Mutating a nanobody against a PemK/MazF family toxin

The target is a type II toxin-antitoxin system PemK/MazF family toxin from Chloroflexota.

Target sequence: MPSSRGDVILVPFPFSDLSATKVRPAVVISSAEYGAALPDLLLAAITSRVNRPGPFDLQLEDWLAAGLLFPSALKPVIATIDPARVVHTIGRLSERDLAAVDSILRRALDL

Starting nanobody, numbered sequentially rather than by an antibody scheme: QVQLQESGGGLVQAGGSLKLSCTASGLTSSLEGMGWFRQIARKKREFVASITTSDGSTNYLDSVKGRFIISRDDAKNTLYLQMNSLKPEDTAVYYCAAQLELIPYHHELLYDYWGQGTQVTVSS

Folding the sequences together gives this model.
Amino acid sequence: MPSSRGDVILVPFPFSDLSATKVRPAVVISSAEYGAALPDLLLAAITSRVNRPGPFDLQLEDWLAAGLLFPSALKPVIATIDPARVVHTIGRLSERDLAAVDSILRRALDL
Amino acid sequence: QVQLQESGGGLVQAGGSLKLSCTASGLTSSLEGMGWFRQIARKKREFVASITTSDGSTNYLDSVKGRFIISRDDAKNTLYLQMNSLKPEDTAVYYCAAQLELIPYHHELLYDYWGQGTQVTVSS
Repeated sequence: MPSSRGDVILVPFPFSDLSATKVRPAVVISSAEYGAALPDLLLAAITSRVNRPGPFDLQLEDWLAAGLLFPSALKPVIATIDPARVVHTIGRLSERDLAAVDSILRRALDL
Repeated sequence: QVQLQESGGGLVQAGGSLKLSCTASGLTSSLEGMGWFRQIARKKREFVASITTSDGSTNYLDSVKGRFIISRDDAKNTLYLQMNSLKPEDTAVYYCAAQLELIPYHHELLYDYWGQGTQVTVSS
């Protein structure tokens, strides 16, 4: 099944701190229009480091329903990834969490 | 650099109990999570149980809930798995595993260090 916006996936995600490419959870943030035009997914990273998050980290309300094991947050760390590299789908964000993702990304990107 | 060594495997009859131990050595203060996986021949390693190092939160494979108990002794750097009401389906090589970064999902690729495994065999 193709990944779509709001899916929580397990994927090799590159980090700017030069740790090797490491498999971790991420949220698909690319739109259906983007996916129709381009082969890649746009992703935002998920972290379990939720104590005193920064102003642009988004704590997920429904992380358990999304398939995650611990309180988790979305970081505004964005990457482009080939869908063939997706290890598998963990779950999907709730509607309210996805709406919150929309809001925090607009603020981070000044849109 | 962390080394993990399992012990406590063996042969046990169905309905019996067994306690696995895993001693961690090296730079163990950097670990954020530990867990147990098991492998039945020619299959992928299956998550069994995990525990966080910060607050001791646990998670279990559904088929072992209520029968298996993961615990940790911080002073001894030792992870345990108490396995009760064992079934022949629990026969596997059991692996201790550890994470440098706590990742909120179960997958063998998310664990940085692994022991060599200990065989558990449950006879009918």

All structures and binding effects described here are computed predictions, not experimental findings.

The first mutant combines T to F at position 52, in CDR2, with P to G at position 104, in CDR3. In the starting design, our template, T52 rests against target F70, while P104 touches target P25, S48, L68 and F70 and forms a backbone hydrogen bond with L69. The predicted outcome is a large loss of affinity. The mutant has no reliable bound arrangement, so its contacts cannot be read and neither mutation can be singled out.

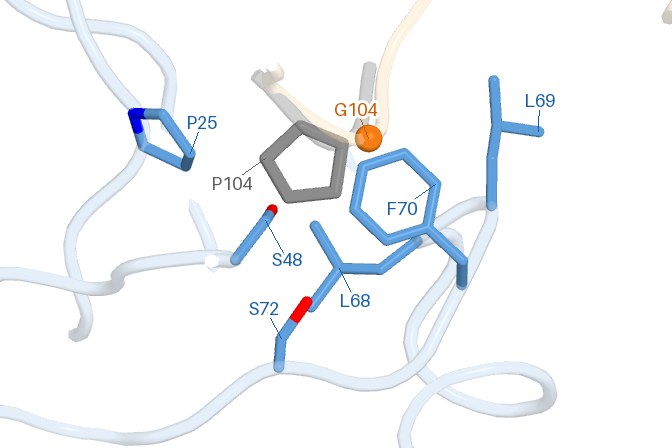
P to G at position 104, with the old side chain gray, the new one orange, and target residues including P25, S48, L69 and F70 blue. Throughout, dashed lines are the polar contacts of just the one model drawn; only those that persist from model to model count as bonds in the text.

Next is S to R at position 57, a CDR2 site where serine makes no lasting contact with the target. With this mutation in place, the binder is predicted to roughly match the template. The longer arginine reaches target F70 and P71, but the cost of restraining a flexible side chain may offset the added contact. The template is unchanged.

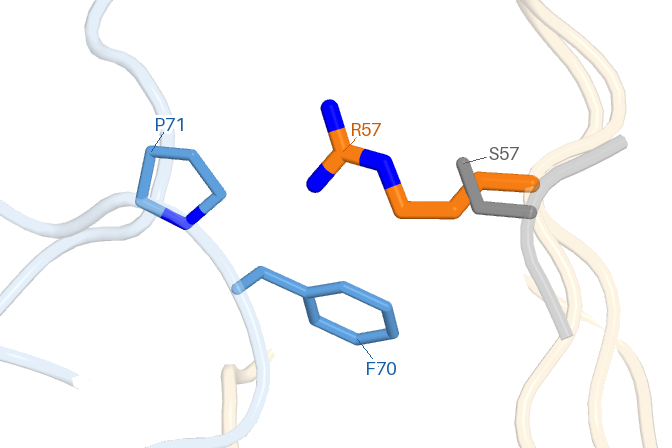
S to R at position 57, with target F70 and P71.

Now take T to F at position 52 alone, replacing the small threonine beside target F70. If we introduce it, the model shows looser binding. Phenylalanine still touches only F70, suggesting that its extra bulk finds no additional partner in this setting. Threonine stays.

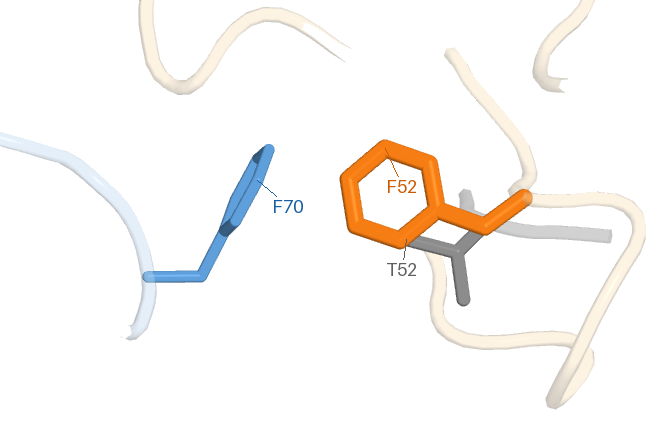
T to F at position 52, with target F70.

In CDR3, L to I at position 110 alters a side chain that lies against target L10 and V23. With isoleucine introduced, the predicted affinity rises. It keeps the L10 contact and loses steady contact with V23, so the contacts do not explain the gain; branching nearer the backbone may suit the loop's shape. This mutant becomes the template.

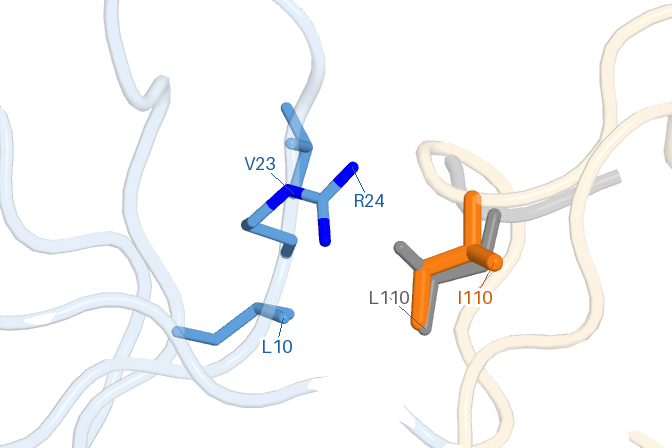
L to I at position 110, with target L10, V23 and R24.

On the I110 template, we return to T to F at position 52, where threonine still meets target F70. The predicted affinity of this mutant comes out behind the template's. Again the ring contacts only F70, and the change in CDR3 appears to have done nothing to accommodate it.

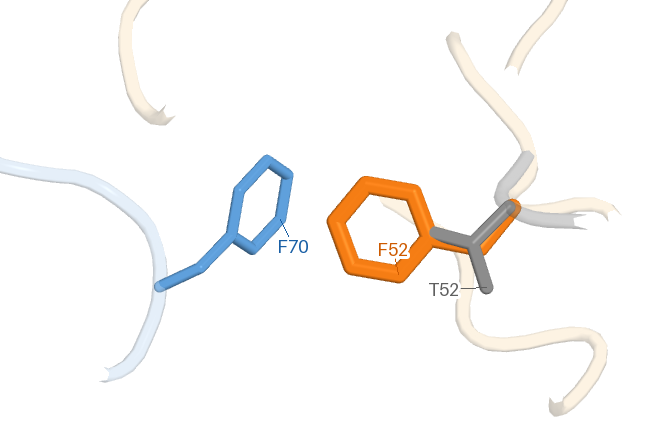
T to F at position 52, with target F70.

The same template then receives both T to F at position 52 and P to G at position 104. Threonine touches target F70, and proline sits among target P25, S48, L68, L69 and F70. The predicted outcome is a loss of affinity. F52 stays against F70, and G104 makes backbone hydrogen bonds to S48 and L69, but the proline's packing is gone. Either mutation could contribute, and neither is kept.

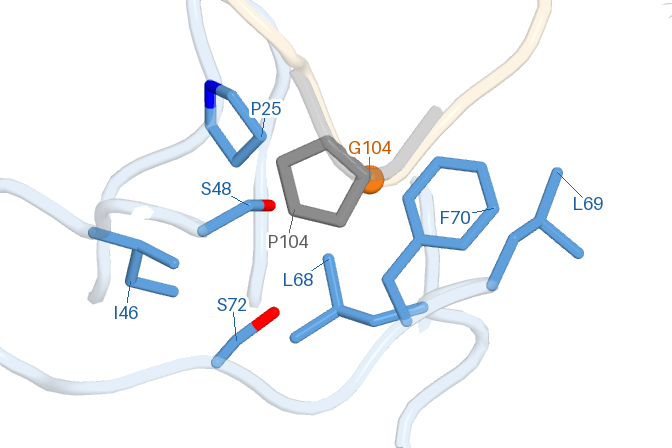
P to G at position 104, with target residues including P25, I46, S48, L69 and F70.

P to G at position 104 is then made alone, removing the ring that touches target P25, S48, L68 and F70. With glycine in place, the binder is expected to underperform the template. The backbone hydrogen bond to L69 survives without the surrounding packing. Elsewhere, binder E101 gains contact with target R49, and binder L109 loses target V87. Proline probably both fills this site and stiffens the loop, and glycine can do neither, so P104 stays.

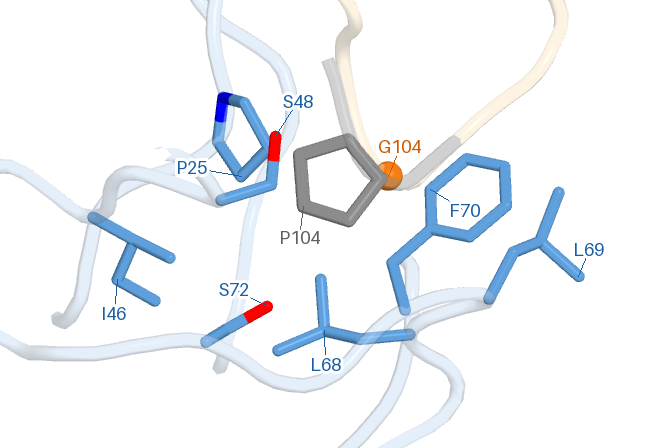
P to G at position 104, with target residues including P25, S48, L68, L69 and F70.

Another mutant pairs T to F at position 52 with S to R at position 57. Threonine contacts target F70, while serine has no regular partner. If we introduce both, the prediction is looser binding. Both new side chains lie against F70, where they may compete for room. Arginine does not by itself make phenylalanine favorable, and the pair is dropped.

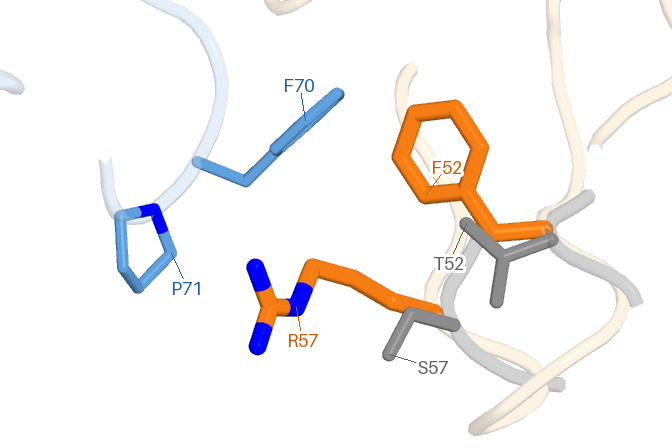
T to F at position 52 and S to R at position 57, with target F70 and P71.

Consider T to I at position 28, in CDR1, together with D to N at position 55, in CDR2. Neither original residue touches the target consistently. With both introduced, the predicted affinity holds about steady. The replacements make no lasting contacts either, which probably explains why a greasier side chain and a lost charge matter little. The template stands.

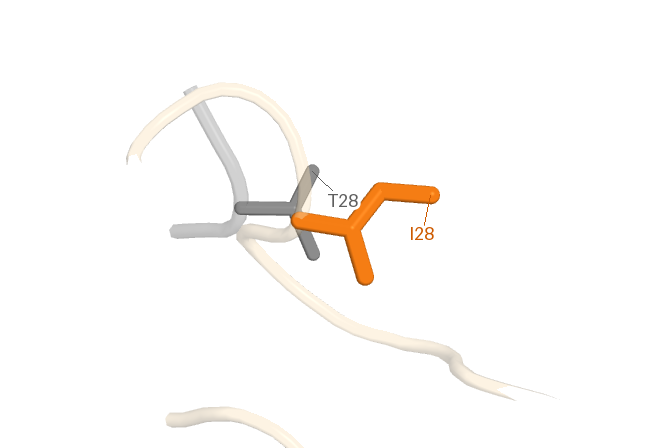
T to I at position 28, with no target residue close enough to be drawn.

L to V at position 109 shortens a CDR3 side chain that touches target V23 and V87. Set against the template, this mutant's predicted affinity comes out far behind. The model cannot place it on the target with confidence. Valine is also hydrophobic, so the likely problem is shape: it may not reach both target valines, or its branching may disturb the loop. Leucine is retained.

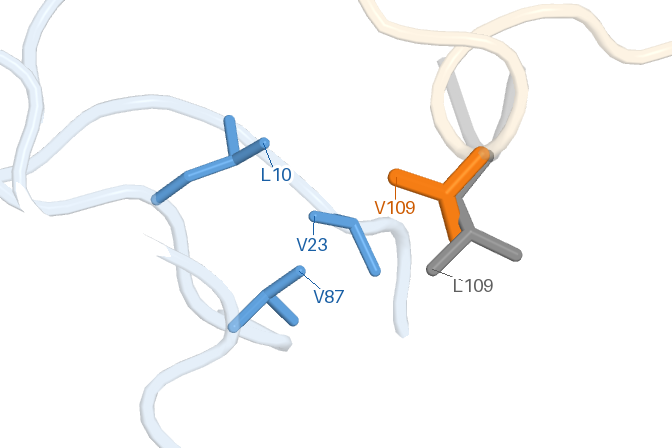
L to V at position 109, with target L10, V23 and V87.

The following mutant joins S to R at position 57 with H to V at position 106, in CDR3. Serine has no stable contact, and histidine leans on target L69. The predicted outcome is a gain of affinity. R57 reaches target F70 and P71, V106 keeps the L69 contact, and binder N59 now touches L69 too. A small nonpolar residue plausibly suits that leucine better than histidine does. Arginine alone was neutral on the starting design, but valine is never tested alone, so the credit belongs to the pair. Both enter the template.

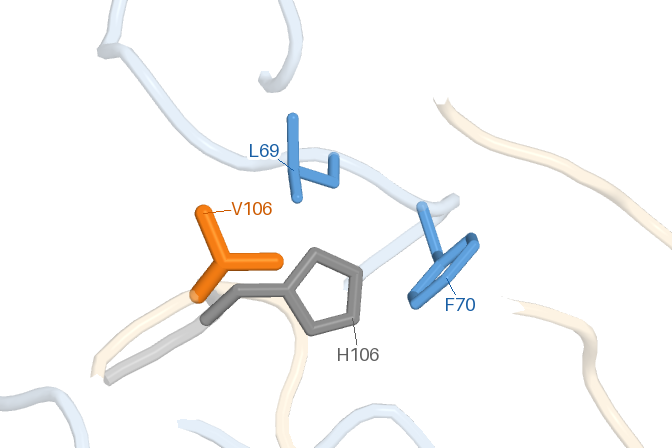
H to V at position 106, with target L69 and F70.

With R57, V106 and I110 present, we again make T to F at position 52, where threonine touches target F70. This binder is predicted to outperform the template. The ring now contacts both target L69 and F70, and binder D55 also meets F70. Three interactions disappear: binder E32's salt bridge with target R49, binder R57's packing against F70, and binder L102's backbone hydrogen bond to target S48. The same mutation was unfavorable earlier, even alongside R57, which suggests that V106, perhaps together with R57, lets the ring reach L69. F52 joins the template.

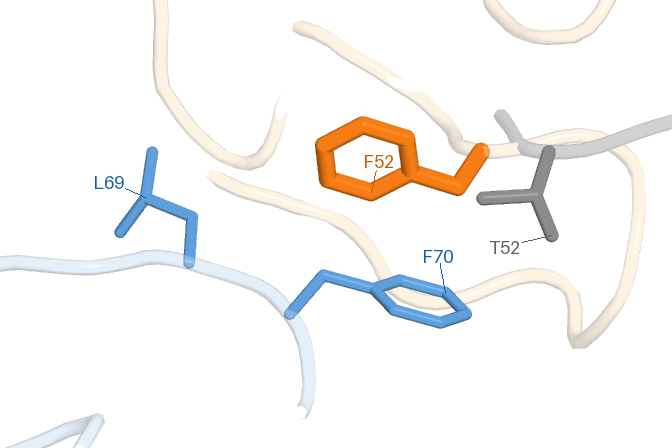
T to F at position 52, with target L69 and F70.

Next come R to I at position 57 and I to L at position 110. R57 only grazes target W63, L69, F70 and P71, and I110 only brushes target L10, K22 and V23. If we introduce both, we see much looser predicted binding. I57 contacts F70 and L110 contacts V23, but binder F52 loses L69, binder D55 loses F70, and binder P104 trades target P25 for T47 and S72. Lightly touching residues may thus help position their neighbors, although the two effects cannot be separated. R57 and I110 remain.

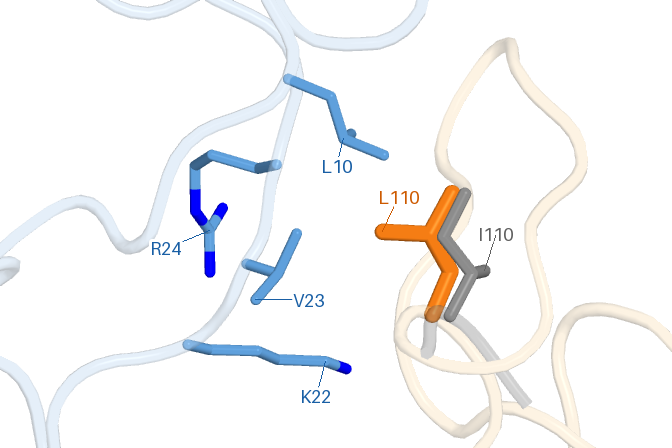
I to L at position 110, with target L10, K22, V23 and R24.

Two CDR3 mutations follow, L to R at position 102 and Y to R at position 105. Leucine lies against target S48 and F70; tyrosine touches target L10, H88 and I90 and hydrogen-bonds to H88. With both arginines introduced, the predicted affinity falls sharply. No dependable complex emerges. Placing charges against largely nonpolar surfaces is a likely cause, though either mutation might dominate. The template is kept.

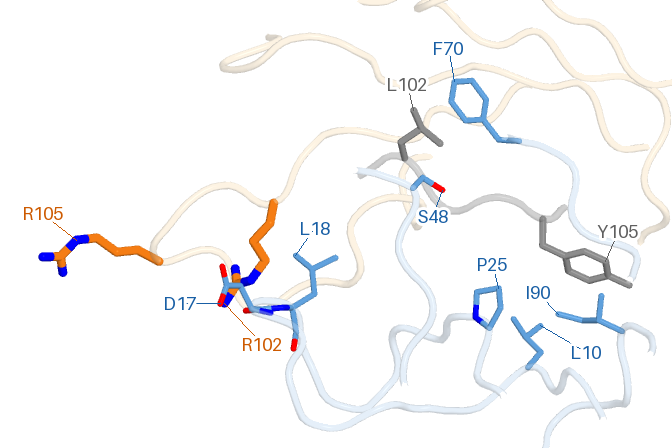
L to R at position 102 and Y to R at position 105, laid onto the earlier design's pose, with target residues including L10, P25, S48, F70 and I90.

E to L at position 101 replaces the CDR3 glutamate that forms a salt bridge with target R24. The modelled affinity of this mutant comes out behind the template's. Leucine makes only glancing contact with target K22 and R24. These positively charged residues probably favor an acidic partner, so glutamate stays.

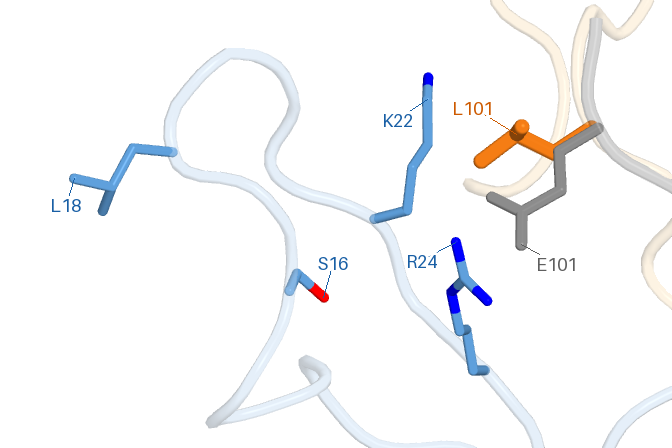
E to L at position 101, with target S16, L18, K22 and R24.

D to N at position 112, also in CDR3, alters an aspartate that forms a salt bridge with target K22. The predicted outcome is a loss of affinity. Asparagine instead touches target A20 and hydrogen-bonds to its backbone. Binder E101 gains a hydrogen bond to target T21, and binder R57 replaces D55 against target F70. Because the two side chains are similar in size, the missing charge is the likely cause. Aspartate is retained.

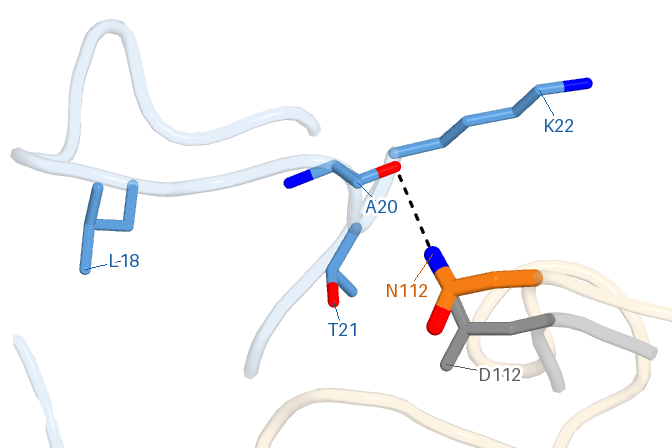
D to N at position 112, with target L18, A20, T21 and K22.

Now combine Y to Q at position 105 with V to F at position 106. Tyrosine contacts target L10, H88 and I90, with a hydrogen bond to H88, and valine touches target L69. With both in place, the binder is predicted to underperform the template by a wide margin. Its position on the target is uncertain. Glutamine lacks tyrosine's broad ring, and phenylalanine may crowd L69, but neither effect is isolated. Neither mutation is kept.

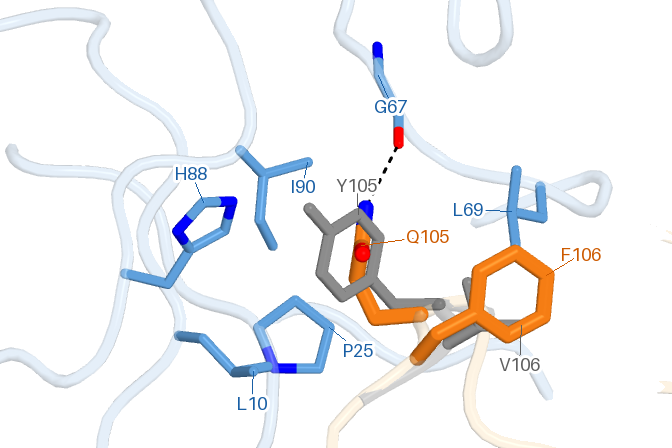
Y to Q at position 105 and V to F at position 106, with target residues including L10, L69, H88 and I90.

The best design overall carries T to F at position 52, S to R at position 57, H to V at position 106 and L to I at position 110. It is predicted to bind far better than the starting nanobody, with moderate confidence in the modelled interface.

Final sequence: QVQLQESGGGLVQAGGSLKLSCTASGLTSSLEGMGWFRQIARKKREFVASIFTSDGRTNYLDSVKGRFIISRDDAKNTLYLQMNSLKPEDTAVYYCAAQLELIPYVHELIYDYWGQGTQVTVSS

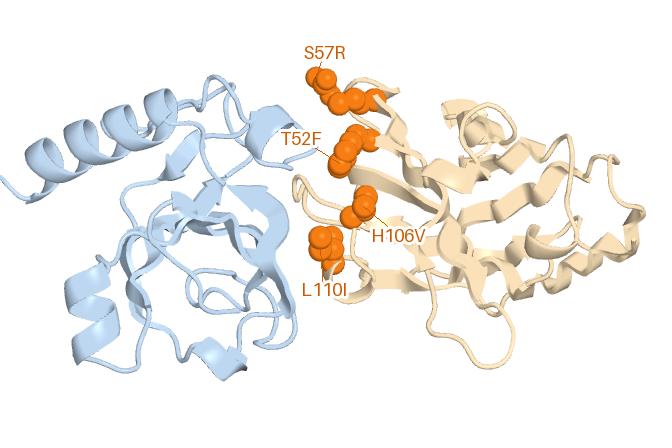
The whole final complex, with the target pale blue, the binder pale orange, and side chains that differ from the start as orange spheres.

For this target, the predictions favor a largely nonpolar CDR3 surface supported by two acidic residues. Binder P104 supplies a rigid ring against target P25, S48 and F70 and a backbone hydrogen bond to L69, flanked by hydrophobic L102 and I103. Aromatic Y105 covers target L10, H88 and I90, H107 meets L10 and V87, and L109 reaches V23. Isoleucine is preferred to leucine at position 110. Binder E101 and D112 provide negative charges for target R24 and K22. Around target L69 and F70, the favored combination is a compact V106 with an aromatic F52 and R57 nearby; phenylalanine at 52 helps only in that setting.

The predictions argue against glycine at 104, valine at 109 and neutral replacements at 101 or 112. They also disfavor three pairs: arginines at 102 and 105, glutamine at 105 with phenylalanine at 106, and isoleucine at 57 with leucine at 110.